# Fitting a helical minibinder to an archaeal DUF1922 protein

The starting design is a 92-residue minibinder with three helices, and it has no well-defined position on its target, a DUF1922 domain-containing protein from a Candidatus Bathyarchaeota archaeon. Every structure and every effect on binding described here comes from computation, with no experiment behind it.

Target sequence: MKKGKGFRKRGLNVTITHIVRCIRCGELLLAKNEQETRTCPYCGNRILIEKTQKVASAQSAYEASVLLRKMKEETAARKNLTADRGS

Starting binder: MNIKIILRKIRRLLRKIRRLYNRIVQGEEGAEEVLEEYEEFQEEEEEQEQEEAEIVENQELSEEAEDALIDKLDFYDALEKYIEKVKELIAA

Predicted complex (target, then binder):
């Protein structure tokens, strides 16, 4: 059974946005489920979305961006836990 | 579409800051001009980001605008990280 041509969408799965990890630099970035590839803005590596590690997902790009920022802030905060802020 | 204009500025700044980072790592003195350009851009980005948040919250974005927004968010985060790396090198 071959899929129909001319459609890349799955219809009801629009707007699912993944947080994926670039295998080359390890940075997290956003990718829509329907994208085939994405260029990593950090290192320039070409990422195949279907083969990337999907760390988290959200129902919209905005929700995914908020989650991504929270994850990156948690990583930065973890590094700062041992660095006292002067008092 | 203001999002695409902002995205192009982010990509240009990212290229500049990565080049500056490499020069400083190679022992050249860093030029703070890119940092000043980034600070001026931040004011523009804050206004755009606020508008985008309202539009996204109301789900008024077209698919083209949403795709551009995703790129903007990722490239802006990459820009911020490189800015931070350069600031650390200069402070060291």
């Amino acid at each position: 059974m071959k899929k129909g041509k001319g459609f890349r969408k799955r219809g009801l799965n629009v707007t699912i946005t993944h947080i994926v990890r670039c295998i080359r630099c390890g940075e997290l970035l956003l990718a829509k489920n329907e994208q085939e590839t994405r260029t990593c803005p950090y290192c320039g590596n070409r990422i195949l979305i279907e083969k990337t590690q999907k760390v988290a997902s959200a129902q919209s790009a905005y929700e995914a961006s908020v989650l991504l920022r929270k994850m990156k802030e948690e990583t930065a905060a973890r590094k700062n836990l041992t660095a006292d802020r002067g008092s | 579409m203001n999002i695409k204009i902002i995205l192009r500025k982010i990509r240009r700044l990212l290229r500049k800051i990565r080049r500056l980072y490499n020069r400083i790592v190679q022992g050249e003195e860093g030029a703070e001009e890119v940092l000043e350009e980034y600070e001026e851009f931040q004011e523009e980005e804050e206004e755009q980001e606020q508008e985008e948040a309202e539009i996204v919250e109301n789900q008024e974005l077209s698919e083209e605008a949403e795709d551009a927004l995703i790129d903007k968010l990722d490239f802006y985060d990459a820009l911020e990280k490189y800015i931070e790396k350069v600031k650390e090198l200069i402070a060291a």

Each round mutates the running best, initially the starting design, and is compared with it.

## Helix 3 and the target's basic residues

Round 1 combines p.Glu57Gln in helix 2 with p.Asp77Phe in helix 3, and predicted binding is stronger. The binder now settles into place, with Phe77 against the target's helical residues Leu68, Arg69 and Lys72. An aromatic ring suits both leucine and the long hydrocarbon stems of arginine and lysine. Gln57 makes no lasting contact, so Phe77 is the likelier contributor, though neither is tested alone. Both carry forward.

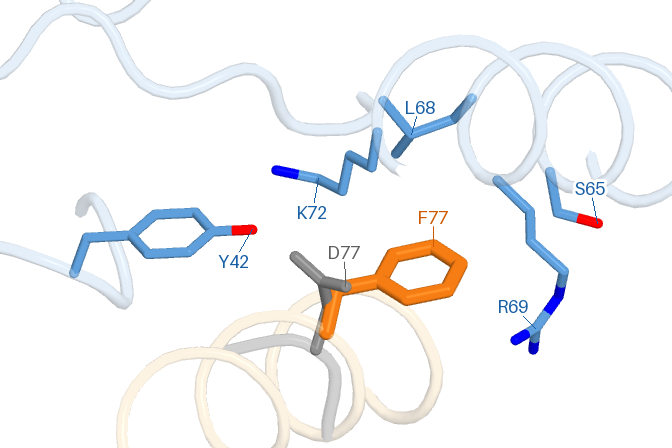
Binder p.Asp77Phe near target Tyr42, Ser65, Leu68, Arg69 and Lys72, with the old side chain in gray, the new one in orange and target residues in blue. Dashes in these pictures mark polar contacts in a single prediction; the description keeps to bonds found in a majority of the models.

With p.Glu63Ala and p.Tyr82Arg, both in helix 3, round 2 is expected to be a weaker binder. Glu63 forms a salt bridge with target Lys32, albeit near the like charge of target Glu34, while Tyr82 has no steady partner. The mutant loses its defined placement, either change could be responsible, and both are dropped.

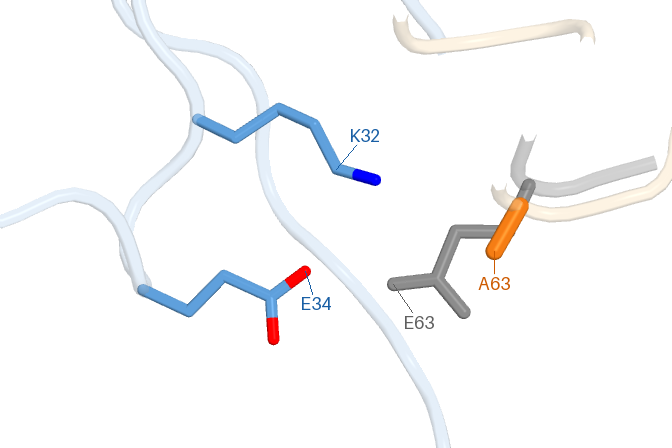
Binder p.Glu63Ala with target Lys32 and Glu34.

Round 3 tries p.Glu63Asp and p.Phe75Tyr, leaving predicted binding about the same. The shorter Asp63 gives up the bridge to target Lys32 and remains near target Glu34, while Tyr75 rests on target Pro41 just as phenylalanine does. That bridge therefore seems dispensable. The running best stays as it is.

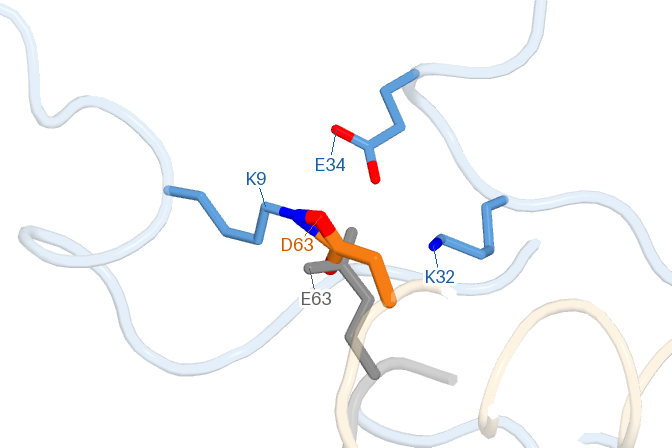
Binder p.Glu63Asp with target Lys9, Lys32 and Glu34.

## The target's Pro41 and Tyr42 loop

Round 4 makes a single mutation late in helix 3, p.Lys81His, and the result is expected to be a stronger binder. Lys81 lies against target Glu27 and Tyr42, forming a salt bridge with the glutamate. His81 keeps only the tyrosine contact, and binder Glu66 also comes away from target Ala61. These losses do not explain the gain, though a compact ring may suit Tyr42 better than a flexible lysine. His81 joins the running best.

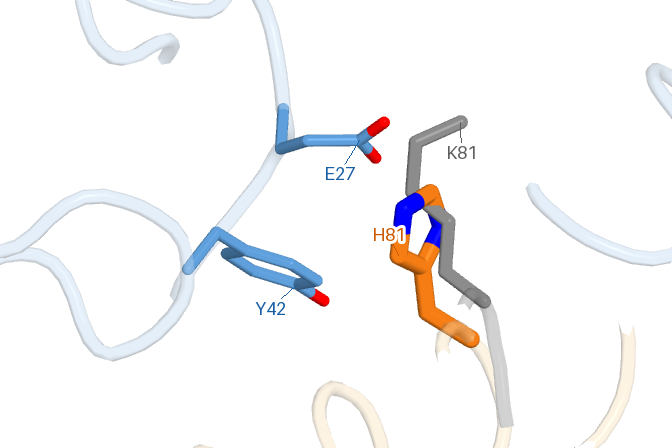
Binder p.Lys81His with target Glu27 and Tyr42.

In round 5, p.Glu60Asn and p.Ala78Trp make predicted binding much weaker. Glu60, in a binder loop, only grazes target Gly11, whereas Ala78 in helix 3 nestles against target Pro41 and Tyr42. The mutant finds no reliable position, plausibly because tryptophan cannot fit where a methyl group sits. Neither change is kept.

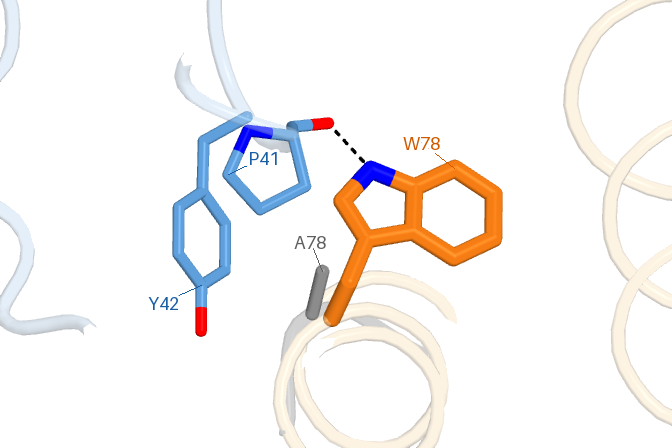
Binder p.Ala78Trp with target Pro41 and Tyr42.

Round 6 tests p.Ala78Met alone, and predicted binding is much weaker. The fit against target Pro41 and Tyr42 again gives way to an uncertain placement. Even a flexible hydrophobic side chain appears too large here, and Ala78 stays.

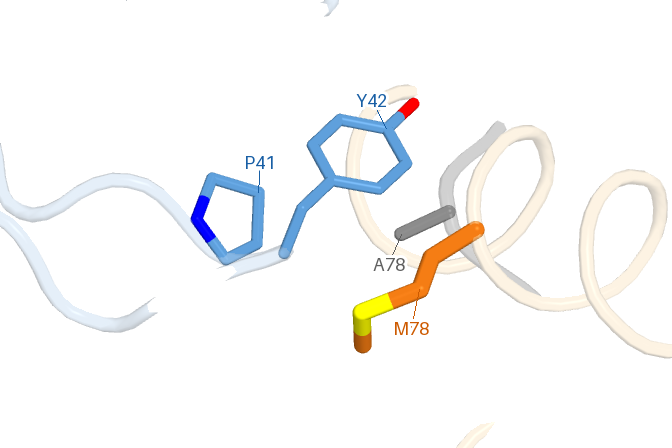
Binder p.Ala78Met with target Pro41 and Tyr42.

## The long face of helix 3

Round 7 brings p.Ala53Phe, p.Asp67Glu, p.Ile70Leu and p.Phe77Leu, with essentially no change in predicted binding. The binder shifts, although Phe53 in helix 2 still meets target Tyr62. Glu67 loses aspartate's bridge to target Lys32 and only brushes Gln35 and Arg38. Leu70 keeps target Leu30 but trades Lys32 and Ala61 for Ala31 and Arg38, while Leu77 trades target Lys72 for Ser65. Gains and losses may cancel, and the set is not adopted.

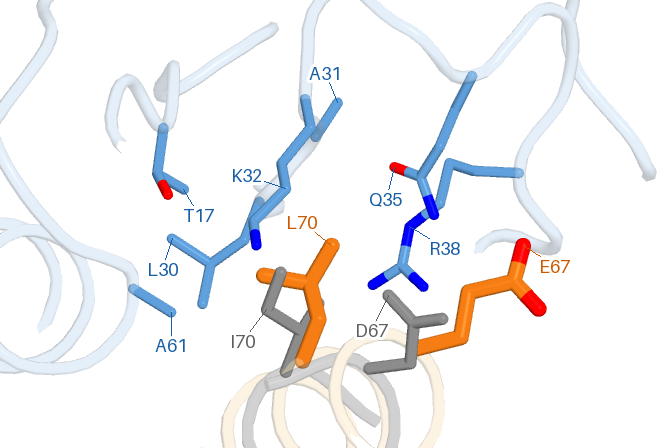
Binder p.Ile70Leu and p.Asp67Glu with target Thr17, Leu30, Ala31, Lys32, Gln35, Arg38 and Ala61.

Pairing p.Phe77Leu with p.Ala78Val in round 8 gives weaker predicted binding. Leu77 holds target Leu68 and Arg69 but misses Lys72. Val78 still touches target Pro41 and Tyr42, yet binder Tyr21 and Tyr82 lose their respective hydrogen bonds to the backbone of those residues. Valine's extra bulk may push the loop away, though the leucine could share the blame. Both are discarded.

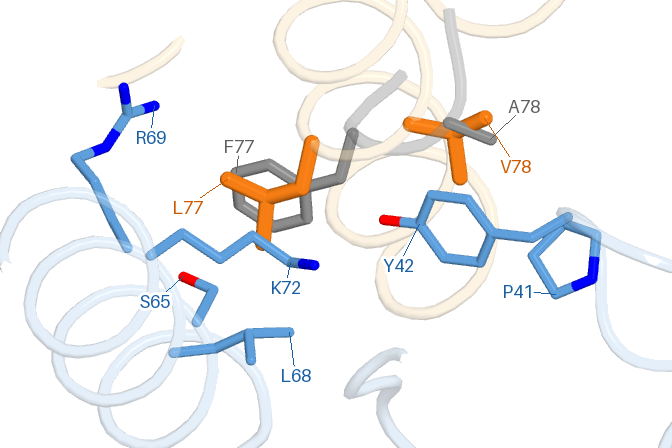
Binder p.Phe77Leu and p.Ala78Val with target Pro41, Tyr42, Ser65, Leu68, Arg69 and Lys72.

Round 9, with p.Asp71Ser and p.Ala78Val, is expected to be a much weaker binder. Serine cannot replace the salt bridge from Asp71 to target Arg38. Val78 retains its loop contacts, but binder Tyr21 again loses its hydrogen bond, and binder Asp74 stops packing against target Leu29 and Leu30. Crowding and a missing charge pair probably add up, and the running best is unchanged.

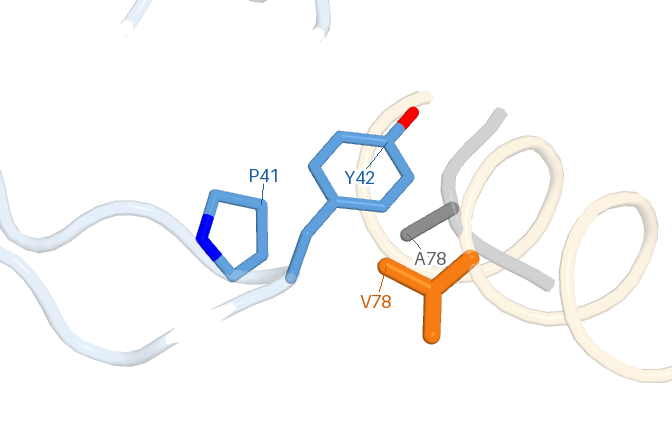
Binder p.Ala78Val with target Pro41 and Tyr42.

Round 10 introduces p.Glu49Lys, p.Glu63Lys, p.Ile70Thr and p.Phe77Tyr, and predicted binding is much weaker. Lysines replace Glu49, which pairs with target Arg69 from helix 2, and Glu63, which by now only skims target Lys32. Both invite repulsion. Threonine and tyrosine add polar groups where Ile70 covers target Leu30, Lys32 and Ala61 and where Phe77 meets the target helix. The binder no longer docks consistently, no single culprit can be named, and all are dropped.

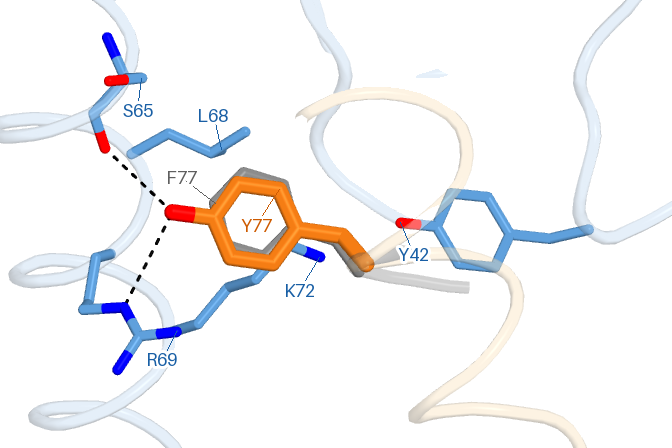
Binder p.Phe77Tyr with target Tyr42, Ser65, Leu68, Arg69 and Lys72.

After p.Glu52Ile, p.Glu63Ser, p.Asp74Asn and p.Glu80Arg in round 11, the design is expected to be a much stronger binder. Asn74 preserves aspartate's packing and backbone hydrogen bond with target Leu30, on a strand, but loses its contact with Leu29 and its bridge to Arg38. Arg80 replaces a bridge to target Arg69 with a nearby like charge. Position 52 still has no steady partner, and position 63 still only skims target Lys32.

Those contacts hardly account for the gain. It may arise elsewhere, since binder Glu66 and Leu69 now pack against target Ala61, and Glu66 hydrogen bonds to its backbone while giving up a bridge to target Lys32. All four mutations carry forward, with none individually credited.

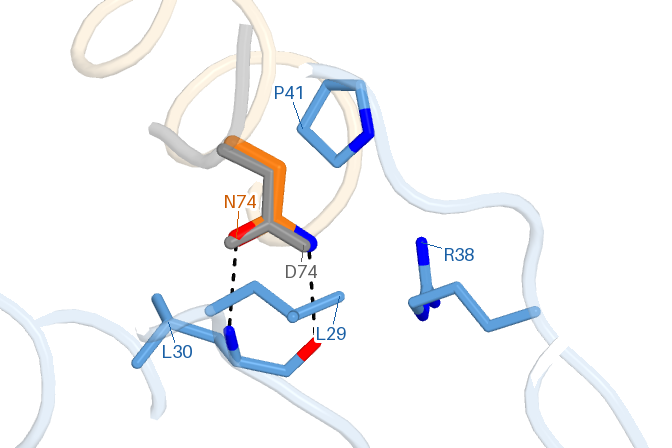
Binder p.Asp74Asn with target Leu29, Leu30, Arg38 and Pro41.

Round 12 isolates p.Asp71Glu, and predicted binding is weaker. Aspartate forms a salt bridge with target Arg38, but glutamate makes only glancing contact here. The charge is identical, so the extra methylene presumably gives a less suitable geometry. Asp71 remains.

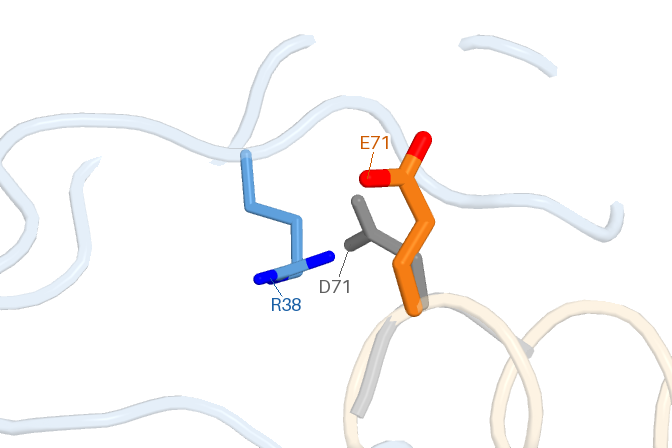
Binder p.Asp71Glu with target Arg38.

## The target helix and the edges of the interface

Round 13 combines p.Val56Ala, p.Leu61Lys and p.Leu73Glu into what is expected to be a weaker binder. Ala56 in helix 2 still touches target Tyr62, with less surface than valine offers. In the binder loop, Lys61 reaches target Ser60, where leucine has no steady contact. Glu73 in helix 3 keeps leucine's packing against target Leu30 and Ser65, loses Ala61 and gains a bridge to Arg69. The cost cannot be pinned on one change, and the set is left behind.

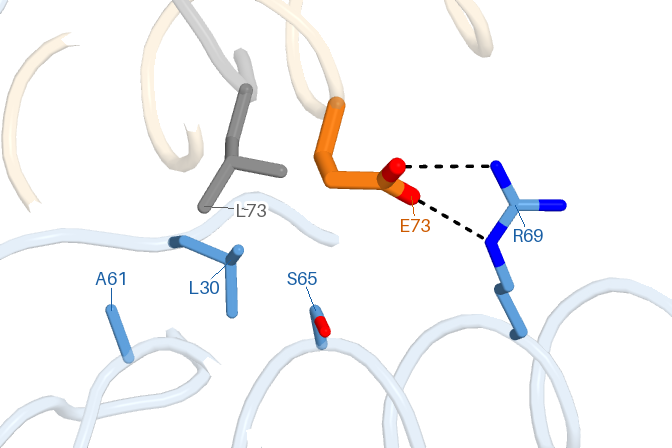
Binder p.Leu73Glu with target Leu30, Ala61, Ser65 and Arg69.

Predicted binding holds roughly level in round 14, with p.Leu35Arg and p.Tyr82Phe. Position 35 in helix 2 has no lasting target contact either way. Phe82 exchanges a hydrogen bond to the backbone of target Tyr42 for packing against that residue, apparently an even trade. The running best keeps Leu35 and Tyr82.

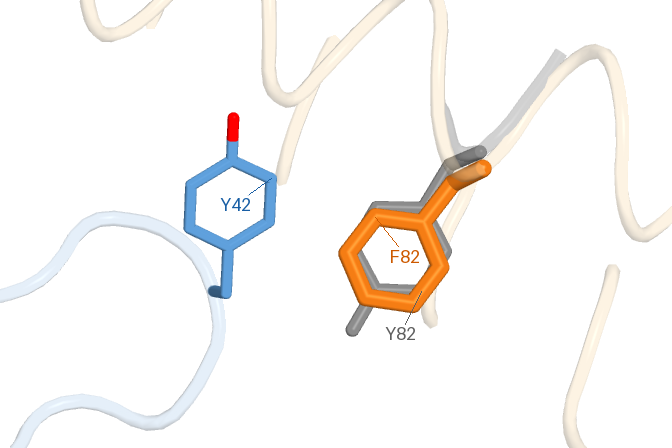
Binder p.Tyr82Phe with target Tyr42.

Round 15 applies p.Arg18Lys, p.Glu49Gly and p.Leu73Glu, and predicted binding is stronger. Arg18 in helix 1 gives up faint contacts with target Pro41 and Tyr42, and Glu49 a faint one with target Arg69. Glu73 again bridges to Arg69, as does binder Glu45, while binder Tyr21 packs against target Pro41 and regains its backbone hydrogen bond.

Both Arg69 bridges also appear in round 13, so the accompanying mutations probably make the difference. Here Val56 is intact and Tyr21 is re-engaged. All three mutations enter the running best.

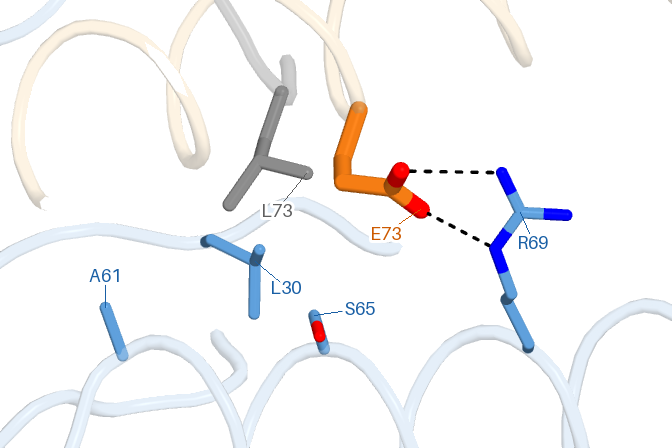
Binder p.Leu73Glu alongside target Leu30, Ala61, Ser65 and Arg69.

With p.Val56Ile, p.Asp71Glu and p.Lys72Glu, round 16 is expected to be a weaker binder. Ile56 loses valine's contact with target Tyr62. Glu71 does bridge to target Arg38 this time, and Glu72 removes a like charge near target Arg69 without finding a partner. However, binder Tyr21 lets go of target Pro41, and binder Glu45 loses its bridge to Arg69. These losses may outweigh the relieved repulsion, and the mutations are not kept.

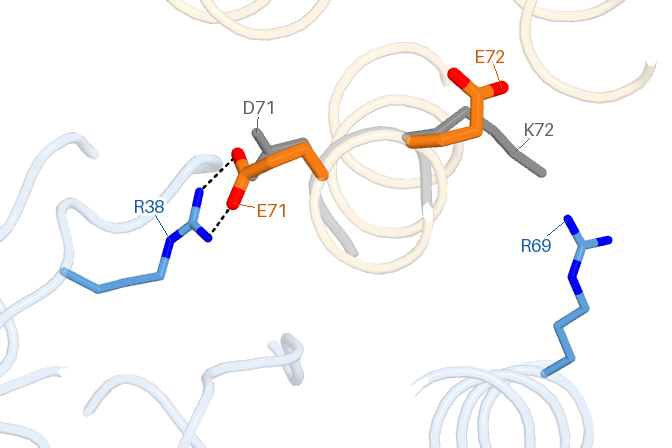
Binder p.Asp71Glu and p.Lys72Glu with target Arg38 and Arg69.

## What this target wants

The best design overall comes from round 15. It has a confidently modelled interface and is expected to be a much stronger binder than the start.

Final binder: MNIKIILRKIRRLLRKIKRLYNRIVQGEEGAEEVLEEYEEFQEEEEEQGQEIAEIVQNQELSSEAEDALIDKENFYFALRHYIEKVKELIAA

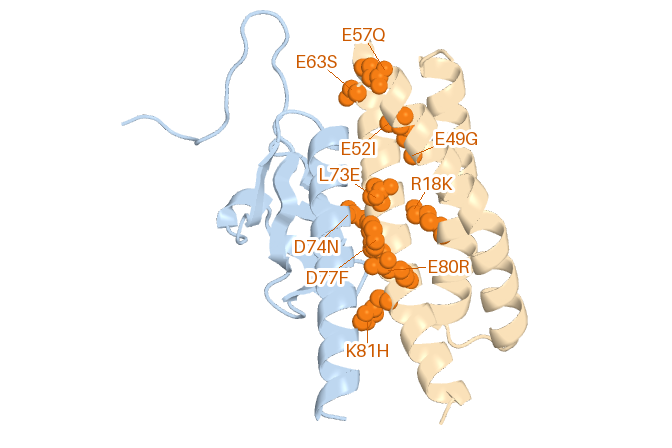
The whole final complex, with the target in pale blue, the binder in pale orange and side chains that differ from the start as orange spheres.

The predictions favor a binder whose third helix carries most of the interface. Hydrophobic Ile70 covers target Leu30 and its surroundings, and aromatic Phe77 lies on target Leu68, Arg69 and Lys72. Against the target's Pro41 and Tyr42 loop, the preference is for a tiny Ala78 flanked by rings at binder positions 21, 75, 81 and 82, with histidine favored over lysine at 81. Binder Ile52, Val56 and Leu69 supply aliphatic packing for target Tyr62.

Polar contacts complete the modelled fit. Binder Asn74 and Glu66 hydrogen bond to the target backbone at Leu30 and Ala61, and binder Arg80 pairs with the target's Glu73. Acids meet the target's basic residues: Glu66 and Asp67 at Lys32, Asp71 at Arg38, and Glu45 and the binder's own Glu73 at Arg69.

The predictions argue most clearly against enlarging binder Ala78 or lengthening Asp71. Less directly, they discourage removing the charge at 71, replacing Val56 or adding lysines opposite the target's basic residues. They also caution against valuing a salt bridge for its own sake, since predicted binding can strengthen when one is lost.